Student: Which surface of 6-carboxy-5,6,7,8-tetrahydropterin synthase does this nanobody cover?

The target: MFEIKVTEQFCASHQLRGHDGRCENLHGHNWQVDVAAESRELDKIGVVVDFEEVKRTLHDILEEFDHRNLNDCPPFDNGKNPTAELLAEHIYASLEKAFGAGRFRFTSVTVWETKDACATYRP

The starting nanobody: QVQLQESGGGLVQPGGSLRLSCAASGSTIRRNVVGWYRQAPGKQREPVAISYYSGRLEYAEPVKGRFTISRDNAQNKVYLQMNSLKPEDTAVYYCWLYNFVTDIESWGQGTQVTVSS

Modelled complex:
Amino acid sequence: MFEIKVTEQFCASHQLRGHDGRCENLHGHNWQVDVAAESRELDKIGVVVDFEEVKRTLHDILEEFDHRNLNDCPPFDNGKNPTAELLAEHIYASLEKAFGAGRFRFTSVTVWETKDACATYRP
Amino acid sequence: QVQLQESGGGLVQPGGSLRLSCAASGSTIRRNVVGWYRQAPGKQREPVAISYYSGRLEYAEPVKGRFTISRDNAQNKVYLQMNSLKPEDTAVYYCWLYNFVTDIESWGQGTQVTVSS
């Protein structure tokens, strides 16, 4: 079993609405996104998947959020809170839809809000 | 707003060929998953051919080796070449475009393909 990981970063603000009616103030982060993929078998040139292909796809996904307020971006523009957890789930789903089923599988997406706090989505 | 227009359907004899075309506007096909679905009378809409953003192609088992999906990114069009057509291929064929970033899908109005002797 072989695993690869790629990392990308973006800058965005967000605001989280609380259960008790209190909202966190709008604030920004330099977000880091780690994506893991695995395969039992390698392709003809000996890789799980081309790093640049995964990075380009991830860049296209994150470009919709970069330098924006996440609360104004689908799928978070209609009341869904843009938490690190839900962002990780969304990015994972987007990657799966972009590549479809095949020889390799995405296994996790980890979203870091800060250098010391992250959330990971695994299907 | 994304709009999809299919063309190329019609009546054809068994063993014949048709080429379906789908013109997209309001979004580029390059940044999307695209495909063709079909719906025969009294049946559920089913996938026929899918072209993923990654370049991977997927075909329904009954059409493998007979149908080919392709893209023309410059003209913003998707094609379905259908060879060795059978009466079982009779259906309304729908162009499908899926934005994997926004999770929004778009459908054409459909084009009728009828395979009959």

Tutor: A mostly helical patch, where hydrophobic side chains lie among acidic residues and a lysine. All structures and binding effects here are computed, not measured, and may be mistaken. Numbering is sequential along each chain, with no antibody scheme, and residues are the binder's unless marked as target.

Student: Thr28 and Asn32 in CDR1 and Asp103 in CDR3 make no steady contact. Is binding gained or reduced with T28K/N32R/D103F?

Tutor: Gained, by prediction, so this mutant becomes the running best. Phe103 rests against target His90, Ala93 and Lys97, Arg32 grazes target Glu64, and Lys28 stays free. Added packing or positive charge may help.

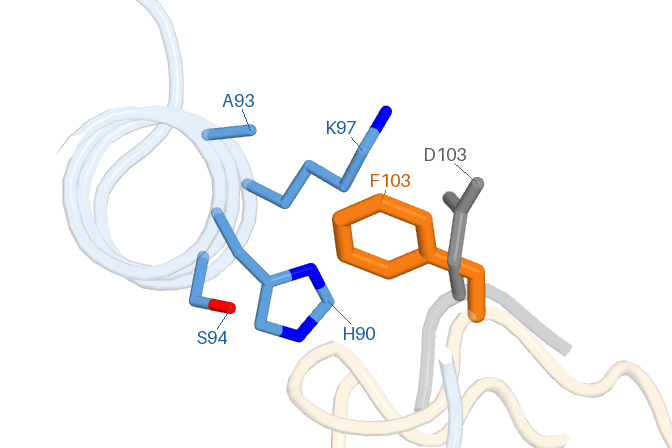
D103F, with the old side chain gray, the new one orange, and target His90, Ala93 and Lys97 blue. Throughout, dashed lines are the polar contacts of just the one model drawn; the text follows the consensus of the predictions, so the two can differ.

Student: Arg31 forms salt bridges with target Asp60 and Glu63, and Val33 brushes target Lys97. Does R31P/V33P bind more tightly than the running best?

Tutor: No, it is predicted to bind far less tightly, with no reliable placement. The prolines remove a charge and may distort CDR1.

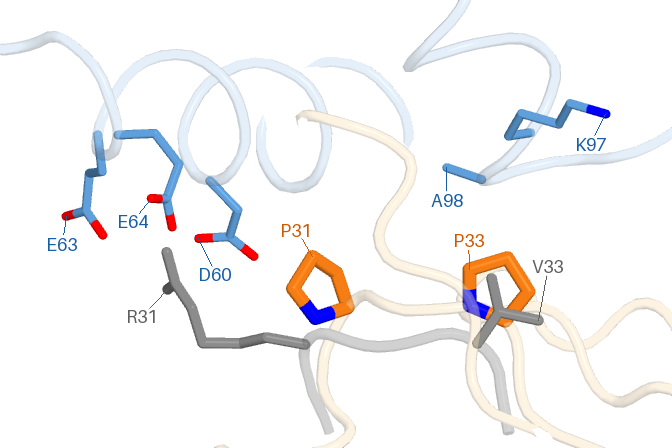
R31P/V33P near target Asp60, Glu63 and Lys97.

Student: In CDR2, Ser54 meets target Ala98 and Phe99, and Arg56 bonds to target Ala101. CDR3's Phe100 nestles among target Ile61, Ser94, Lys97 and Ala98. Is S54R/R56I/F100Y a better binder?

Tutor: No, it is modelled as much poorer, and its position is uncertain. Disturbing both loops together probably costs too much.

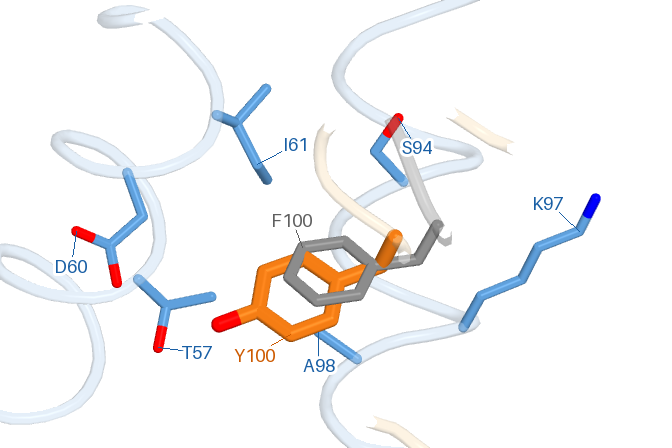
F100Y among target Ile61, Ser94, Lys97 and Ala98.

Student: Arg30 has no steady partner, while Phe103 lies against target His90, Ala93 and Lys97. Tell me whether R30P/F103H affects binding.

Tutor: It seems to: predicted binding weakens. His103 hydrogen-bonds to target Ser94 and keeps its packing except against target Lys97. That loss, or proline's rigidity, may be responsible.

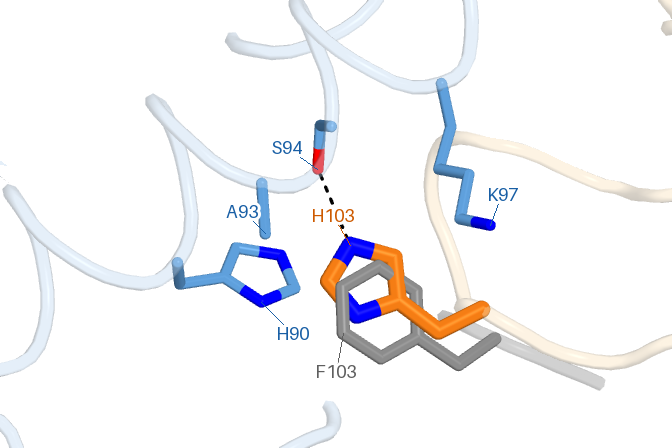
F103H beside target His90, Ala93, Ser94 and Lys97.

Student: Arg32 grazes target Glu64, Tyr52 covers target Ala98 through Gly100, and Phe100 sits by target Ile61 and Ala98. Does R32N/Y52L/F100D bind less or more avidly?

Tutor: Far less avidly, in a prediction that finds no convincing arrangement. Aspartate is probably costly to bury in Phe100's largely nonpolar site.

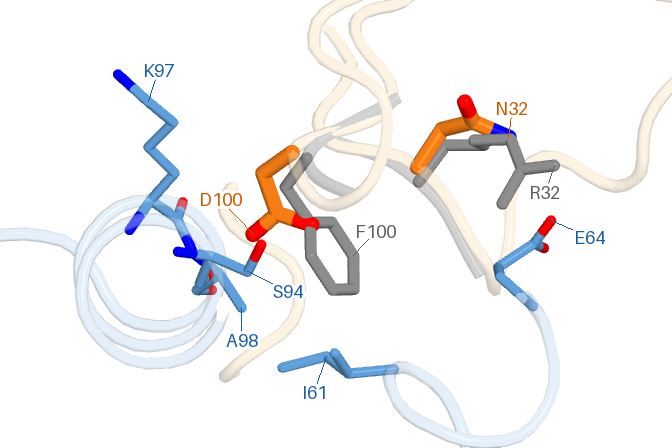
F100D/R32N laid onto the earlier design's pose, near target Ile61, Glu64 and Ala98.

Student: Val33 brushes target Lys97, and Phe103 covers target His90, Ala93 and Lys97. Predict the direction in which V33I/F103D shifts affinity.

Tutor: Upward; predicted affinity rises, making this the running best. Ile33 still only brushes target Lys97, but the restored Asp103 forms a salt bridge with that lysine and Tyr98 hydrogen-bonds to it. Arg32 pairs with target Glu64. These polar gains plausibly outweigh some lost CDR2 contacts.

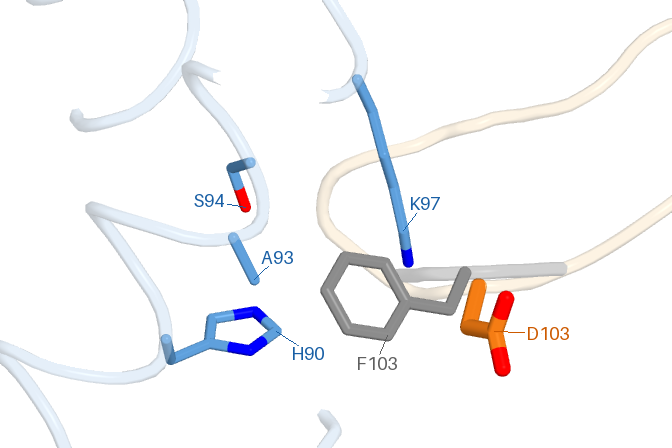
F103D beside target His90 and Lys97.

Student: Ser54 shares a backbone hydrogen bond with target Ala98, Asn99 skims target Glu64, and Val101 fits against target Ile61, Glu64 and Phe65. Is binding gained or reduced with S54L/N99R/V101L?

Tutor: Greatly reduced, the prediction says, with no dependable pose. Every replacement is larger, so crowding is plausible.

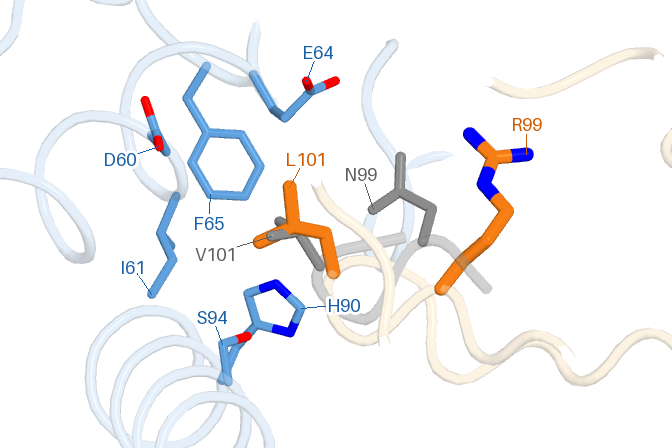
V101L/N99R near target Ile61, Glu64 and Phe65.

Student: Tyr53 lies against target Thr57 and Ala98 and hydrogen-bonds to target Asp60. Arg56 skims the target's Gly100 loop, and Asn99 target Glu64. Does Y53W/R56P/N99S bind more tightly?

Tutor: No, far less tightly as modelled, and no clear complex emerges. Tryptophan's bulk or proline's constrained backbone might disrupt CDR2.

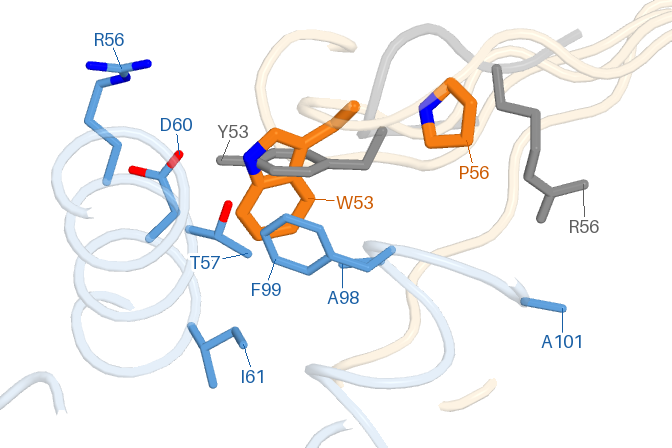
Y53W/R56P near target Thr57, Asp60 and Ala98.

Student: Arg56 and Asn99 have those same light contacts, and Val101, beside target Ile61, bonds through its backbone to target His90. Is R56N/N99Y/V101Y a better binder?

Tutor: No, it is expected to be much poorer, with its placement unresolved. Tyrosine may not fit valine's space, though that substitution isn't isolated.

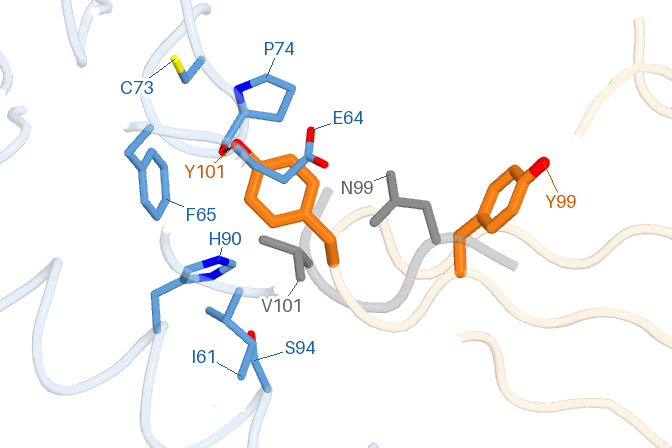
V101Y/N99Y near target Ile61, Glu64, Phe65 and His90.

Student: Arg31 leans on target Asp60, to which Tyr53 hydrogen-bonds. Tell me whether R31A/Y53D affects binding.

Tutor: It seems to: computed binding weakens. Ala31 still touches target Asp60, while Asp53 hydrogen-bonds to target Thr57 but sits near that same Asp60. Repulsion and lost ring packing may outweigh the new bond in this setting.

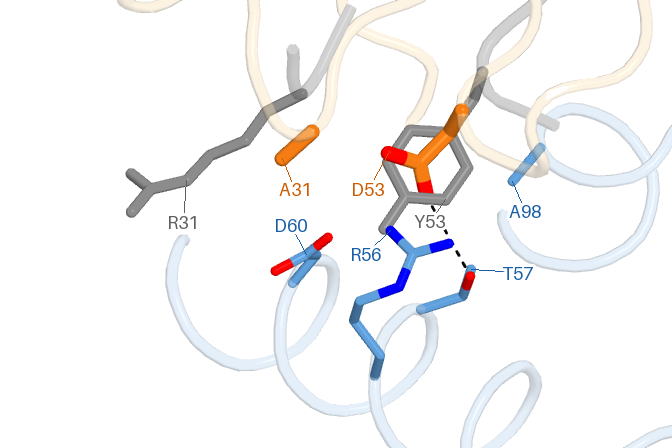
Y53D/R31A beside target Thr57, Asp60 and Ala98.

Student: Arg31 meets target Asp60. Tyr52 hardly reaches target Lys97, whereas Tyr98 lies against it and hydrogen-bonds to it. Does R31Y/Y52F/Y98L bind less or more avidly?

Tutor: Far less avidly, by prediction. Tyr31 stays on target Asp60 and Phe52 meets target Gly100, but Leu98 has no lasting contact. Losing that hold on the lysine is a likely cause.

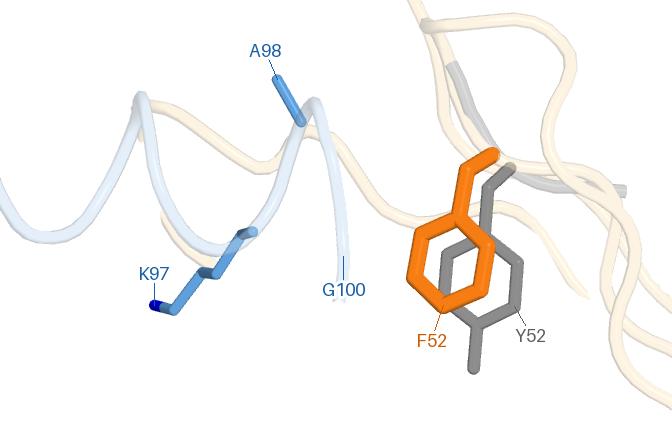
Y52F near target Lys97, Ala98 and Gly100.

Student: Tyr53 contacts target Thr57, Asp60 and Ala98, Arg56 skims the target's Gly100 loop, and Thr102 rests on target Pro74. Which way does Y53L/R56S/T102P shift affinity?

Tutor: Downward; predicted affinity drops steeply, without a trustworthy pose. Leucine cannot supply tyrosine's hydroxyl bond, and proline may bend CDR3.

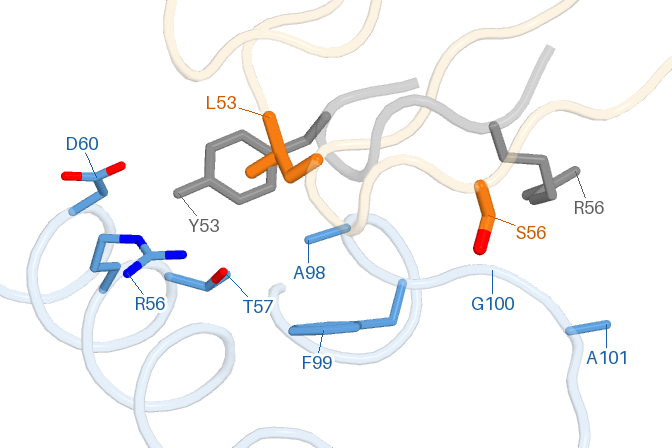
Y53L/R56S near target Thr57, Asp60 and Gly100.

Student: Tyr52 grazes target Lys97, Asp103 pairs with it, and Ser54 bonds to target Ala98. Is binding gained or reduced with Y52F/S54D/D103G?

Tutor: Sharply reduced in the prediction, which leaves the contacts uncertain. Glycine cannot form the salt bridge, and Asp54 may sit poorly near target backbone oxygens.

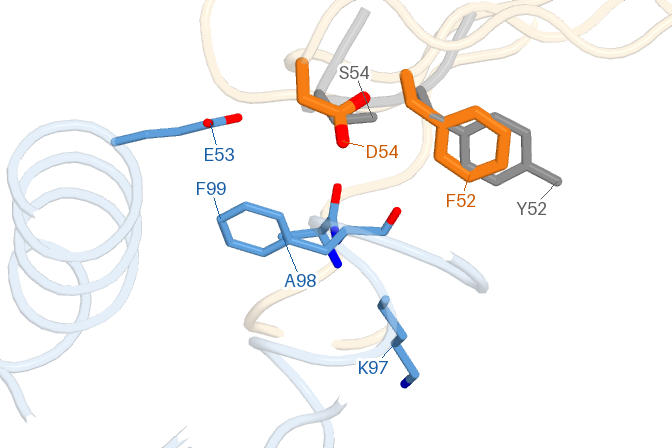
S54D/Y52F laid onto the earlier design's pose, near target Glu53, Lys97 and Ala98.

Student: Arg30 now forms a salt bridge with target Asp60, which Arg31 also touches, and Asp103 pairs with target Lys97. Does R30Y/R31N/D103E bind more tightly?

Tutor: No, less tightly as computed. Glu103 keeps the bridge and reaches target His90, but Tyr30 and Asn31 merely brush target Asp60. Lost positive charge seems the likelier cost.

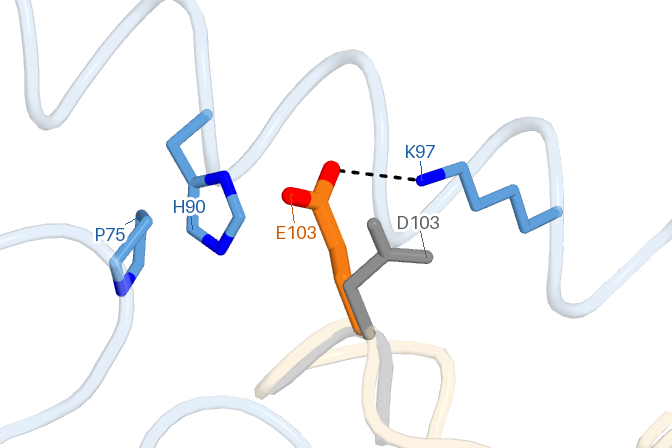
D103E beside target His90 and Lys97.

Student: Tyr53 bonds to target Asp60, Tyr98 holds target Lys97, and Phe100 sits by target Ile61 and Ala98. Is Y53Q/Y98N/F100Y a better binder?

Tutor: No, it is predicted to be far poorer. Tyr100 preserves the packing there, but Gln53 keeps only the hydrogen bond and Asn98 disengages. The two missing rings may explain it.

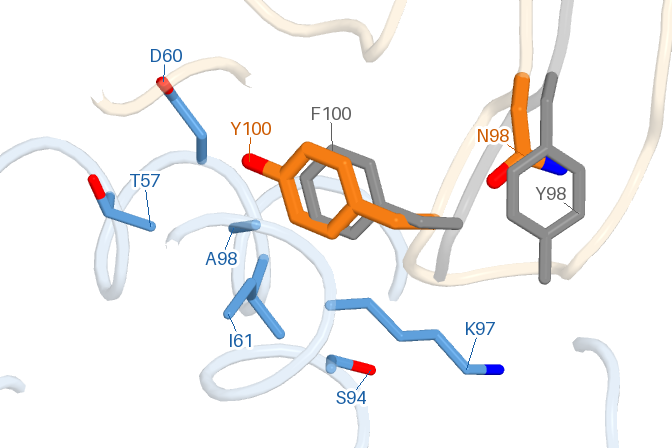
F100Y/Y98N near target Ile61, Ser94, Lys97 and Ala98.

Student: Arg31 leans on target Asp60, Ile33 brushes target Lys97, and Tyr53 contacts target Thr57, Asp60 and Ala98. Tell me whether R31A/I33V/Y53D affects binding.

Tutor: It seems to: predicted binding improves, and this becomes the running best. Val33, Tyr52 and Asp53 settle against target Ala98, and Arg30 gains a bridge to target Glu63. Asp53 hydrogen-bonds to target Thr57 and the target's Ala98 backbone, despite nearby target Asp60. Only position 33 differs from the weaker R31A/Y53D mutant, so valine makes the difference here, perhaps by letting the loops seat closer.

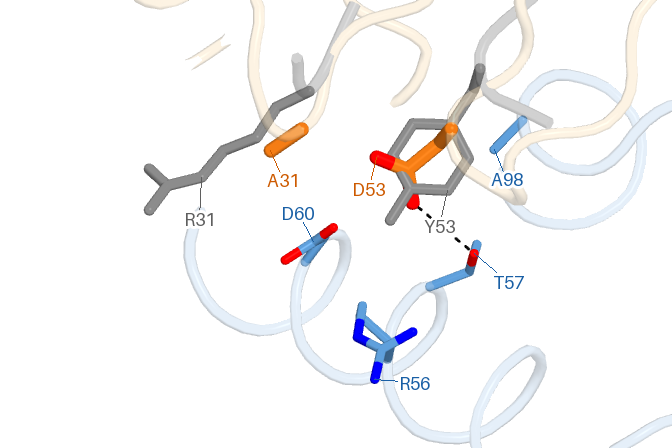
Y53D/R31A near target Thr57, Asp60 and Ala98.

Student: Ser54 and Arg56 now touch target Phe99, Arg56 pairs with target Glu53, and Phe100 lies against target Ile61, Lys97 and Ala98. Does S54A/R56K/F100W bind less or more avidly?

Tutor: Much less avidly as modelled, with no settled pose. Alanine lacks serine's hydroxyl, and tryptophan may overfill its site.

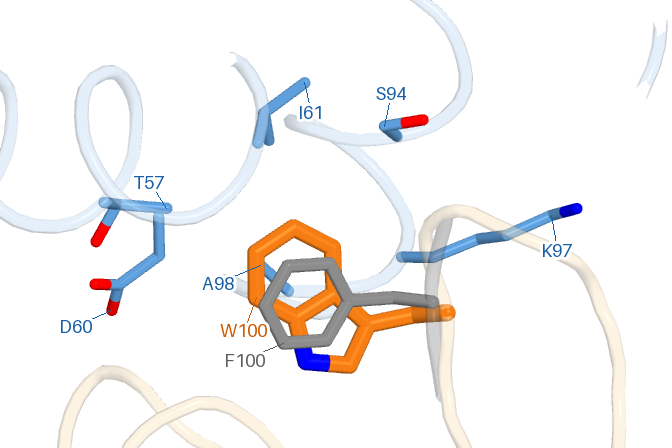
F100W among target Ile61, Ser94, Lys97 and Ala98.

Student: Asp53 bonds to target Thr57 near target Asp60, and Tyr98 rests on target Lys97. Predict how D53N/Y98S shifts affinity.

Tutor: Downward; expected affinity falls a long way. Asn53 keeps target Ala98 but loses target Thr57, Ser98 makes no steady contact, and the bridges to target Glu53 and Glu63 disappear. Any relief from repulsion apparently cannot compensate.

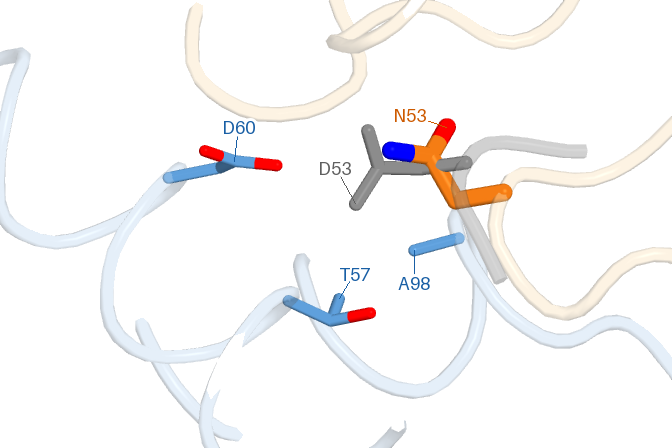
D53N beside target Thr57, Asp60 and Ala98.

Student: Tyr52 covers target Ala98 through Gly100, Ser54 bonds to the target's Phe99 backbone, and Asn99 skims target Glu64. Is binding gained or reduced with Y52F/S54D/N99L?

Tutor: Heavily reduced, by prediction, with no credible placement. Y52F/S54D also appears in an earlier, much weaker mutant, which casts suspicion on that pair without separating the two.

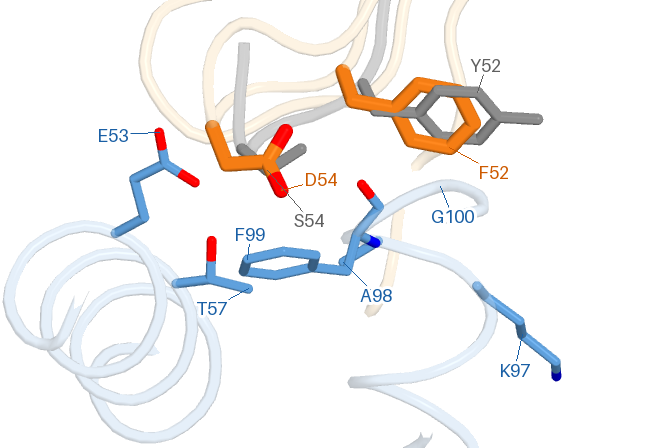
Y52F/S54D laid onto the earlier design's pose, near target Glu53, Ala98 and Phe99.

Student: Which design is best overall?

Tutor: The one with net substitutions T28K/R31A/N32R/Y53D, predicted to bind far better than the start through a confidently modelled interface.

Its sequence: QVQLQESGGGLVQPGGSLRLSCAASGSKIRARVVGWYRQAPGKQREPVAISYDSGRLEYAEPVKGRFTISRDNAQNKVYLQMNSLKPEDTAVYYCWLYNFVTDIESWGQGTQVTVSS

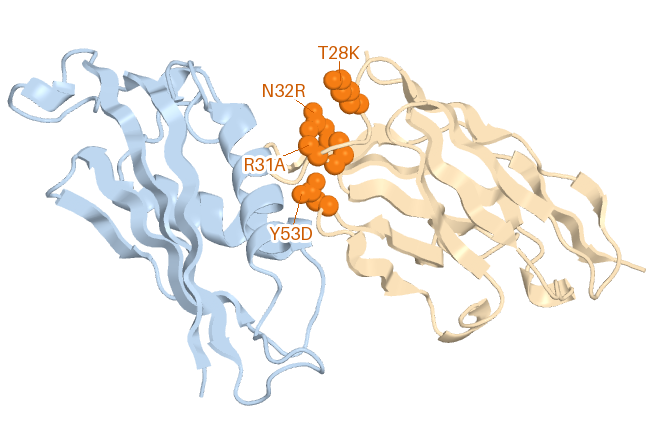
The whole final complex, target pale blue and binder pale orange, with side chains that differ from the start as orange spheres.

Student: What does this target want from a binder?

Tutor: The predictions favor a snug hydrophobic centre, with Phe100 and compact Val101 against target Ile61, flanked by aromatic Tyr98 and acidic Asp103 at target Lys97. Arg30, Arg32 and Arg56 complement target Asp60, Glu63, Glu64 and Glu53. Tyr52 and small, polar Ser54 follow the target surface around its Phe99, while Ala31 with Asp53 is favored alongside Val33 but not Ile33.

They argue against prolines in the binding loops, extra bulk at 100 or 101, acid at 54 or 100, and losing the ring at 98. Those substitutions always come with others, so each warning remains an inference.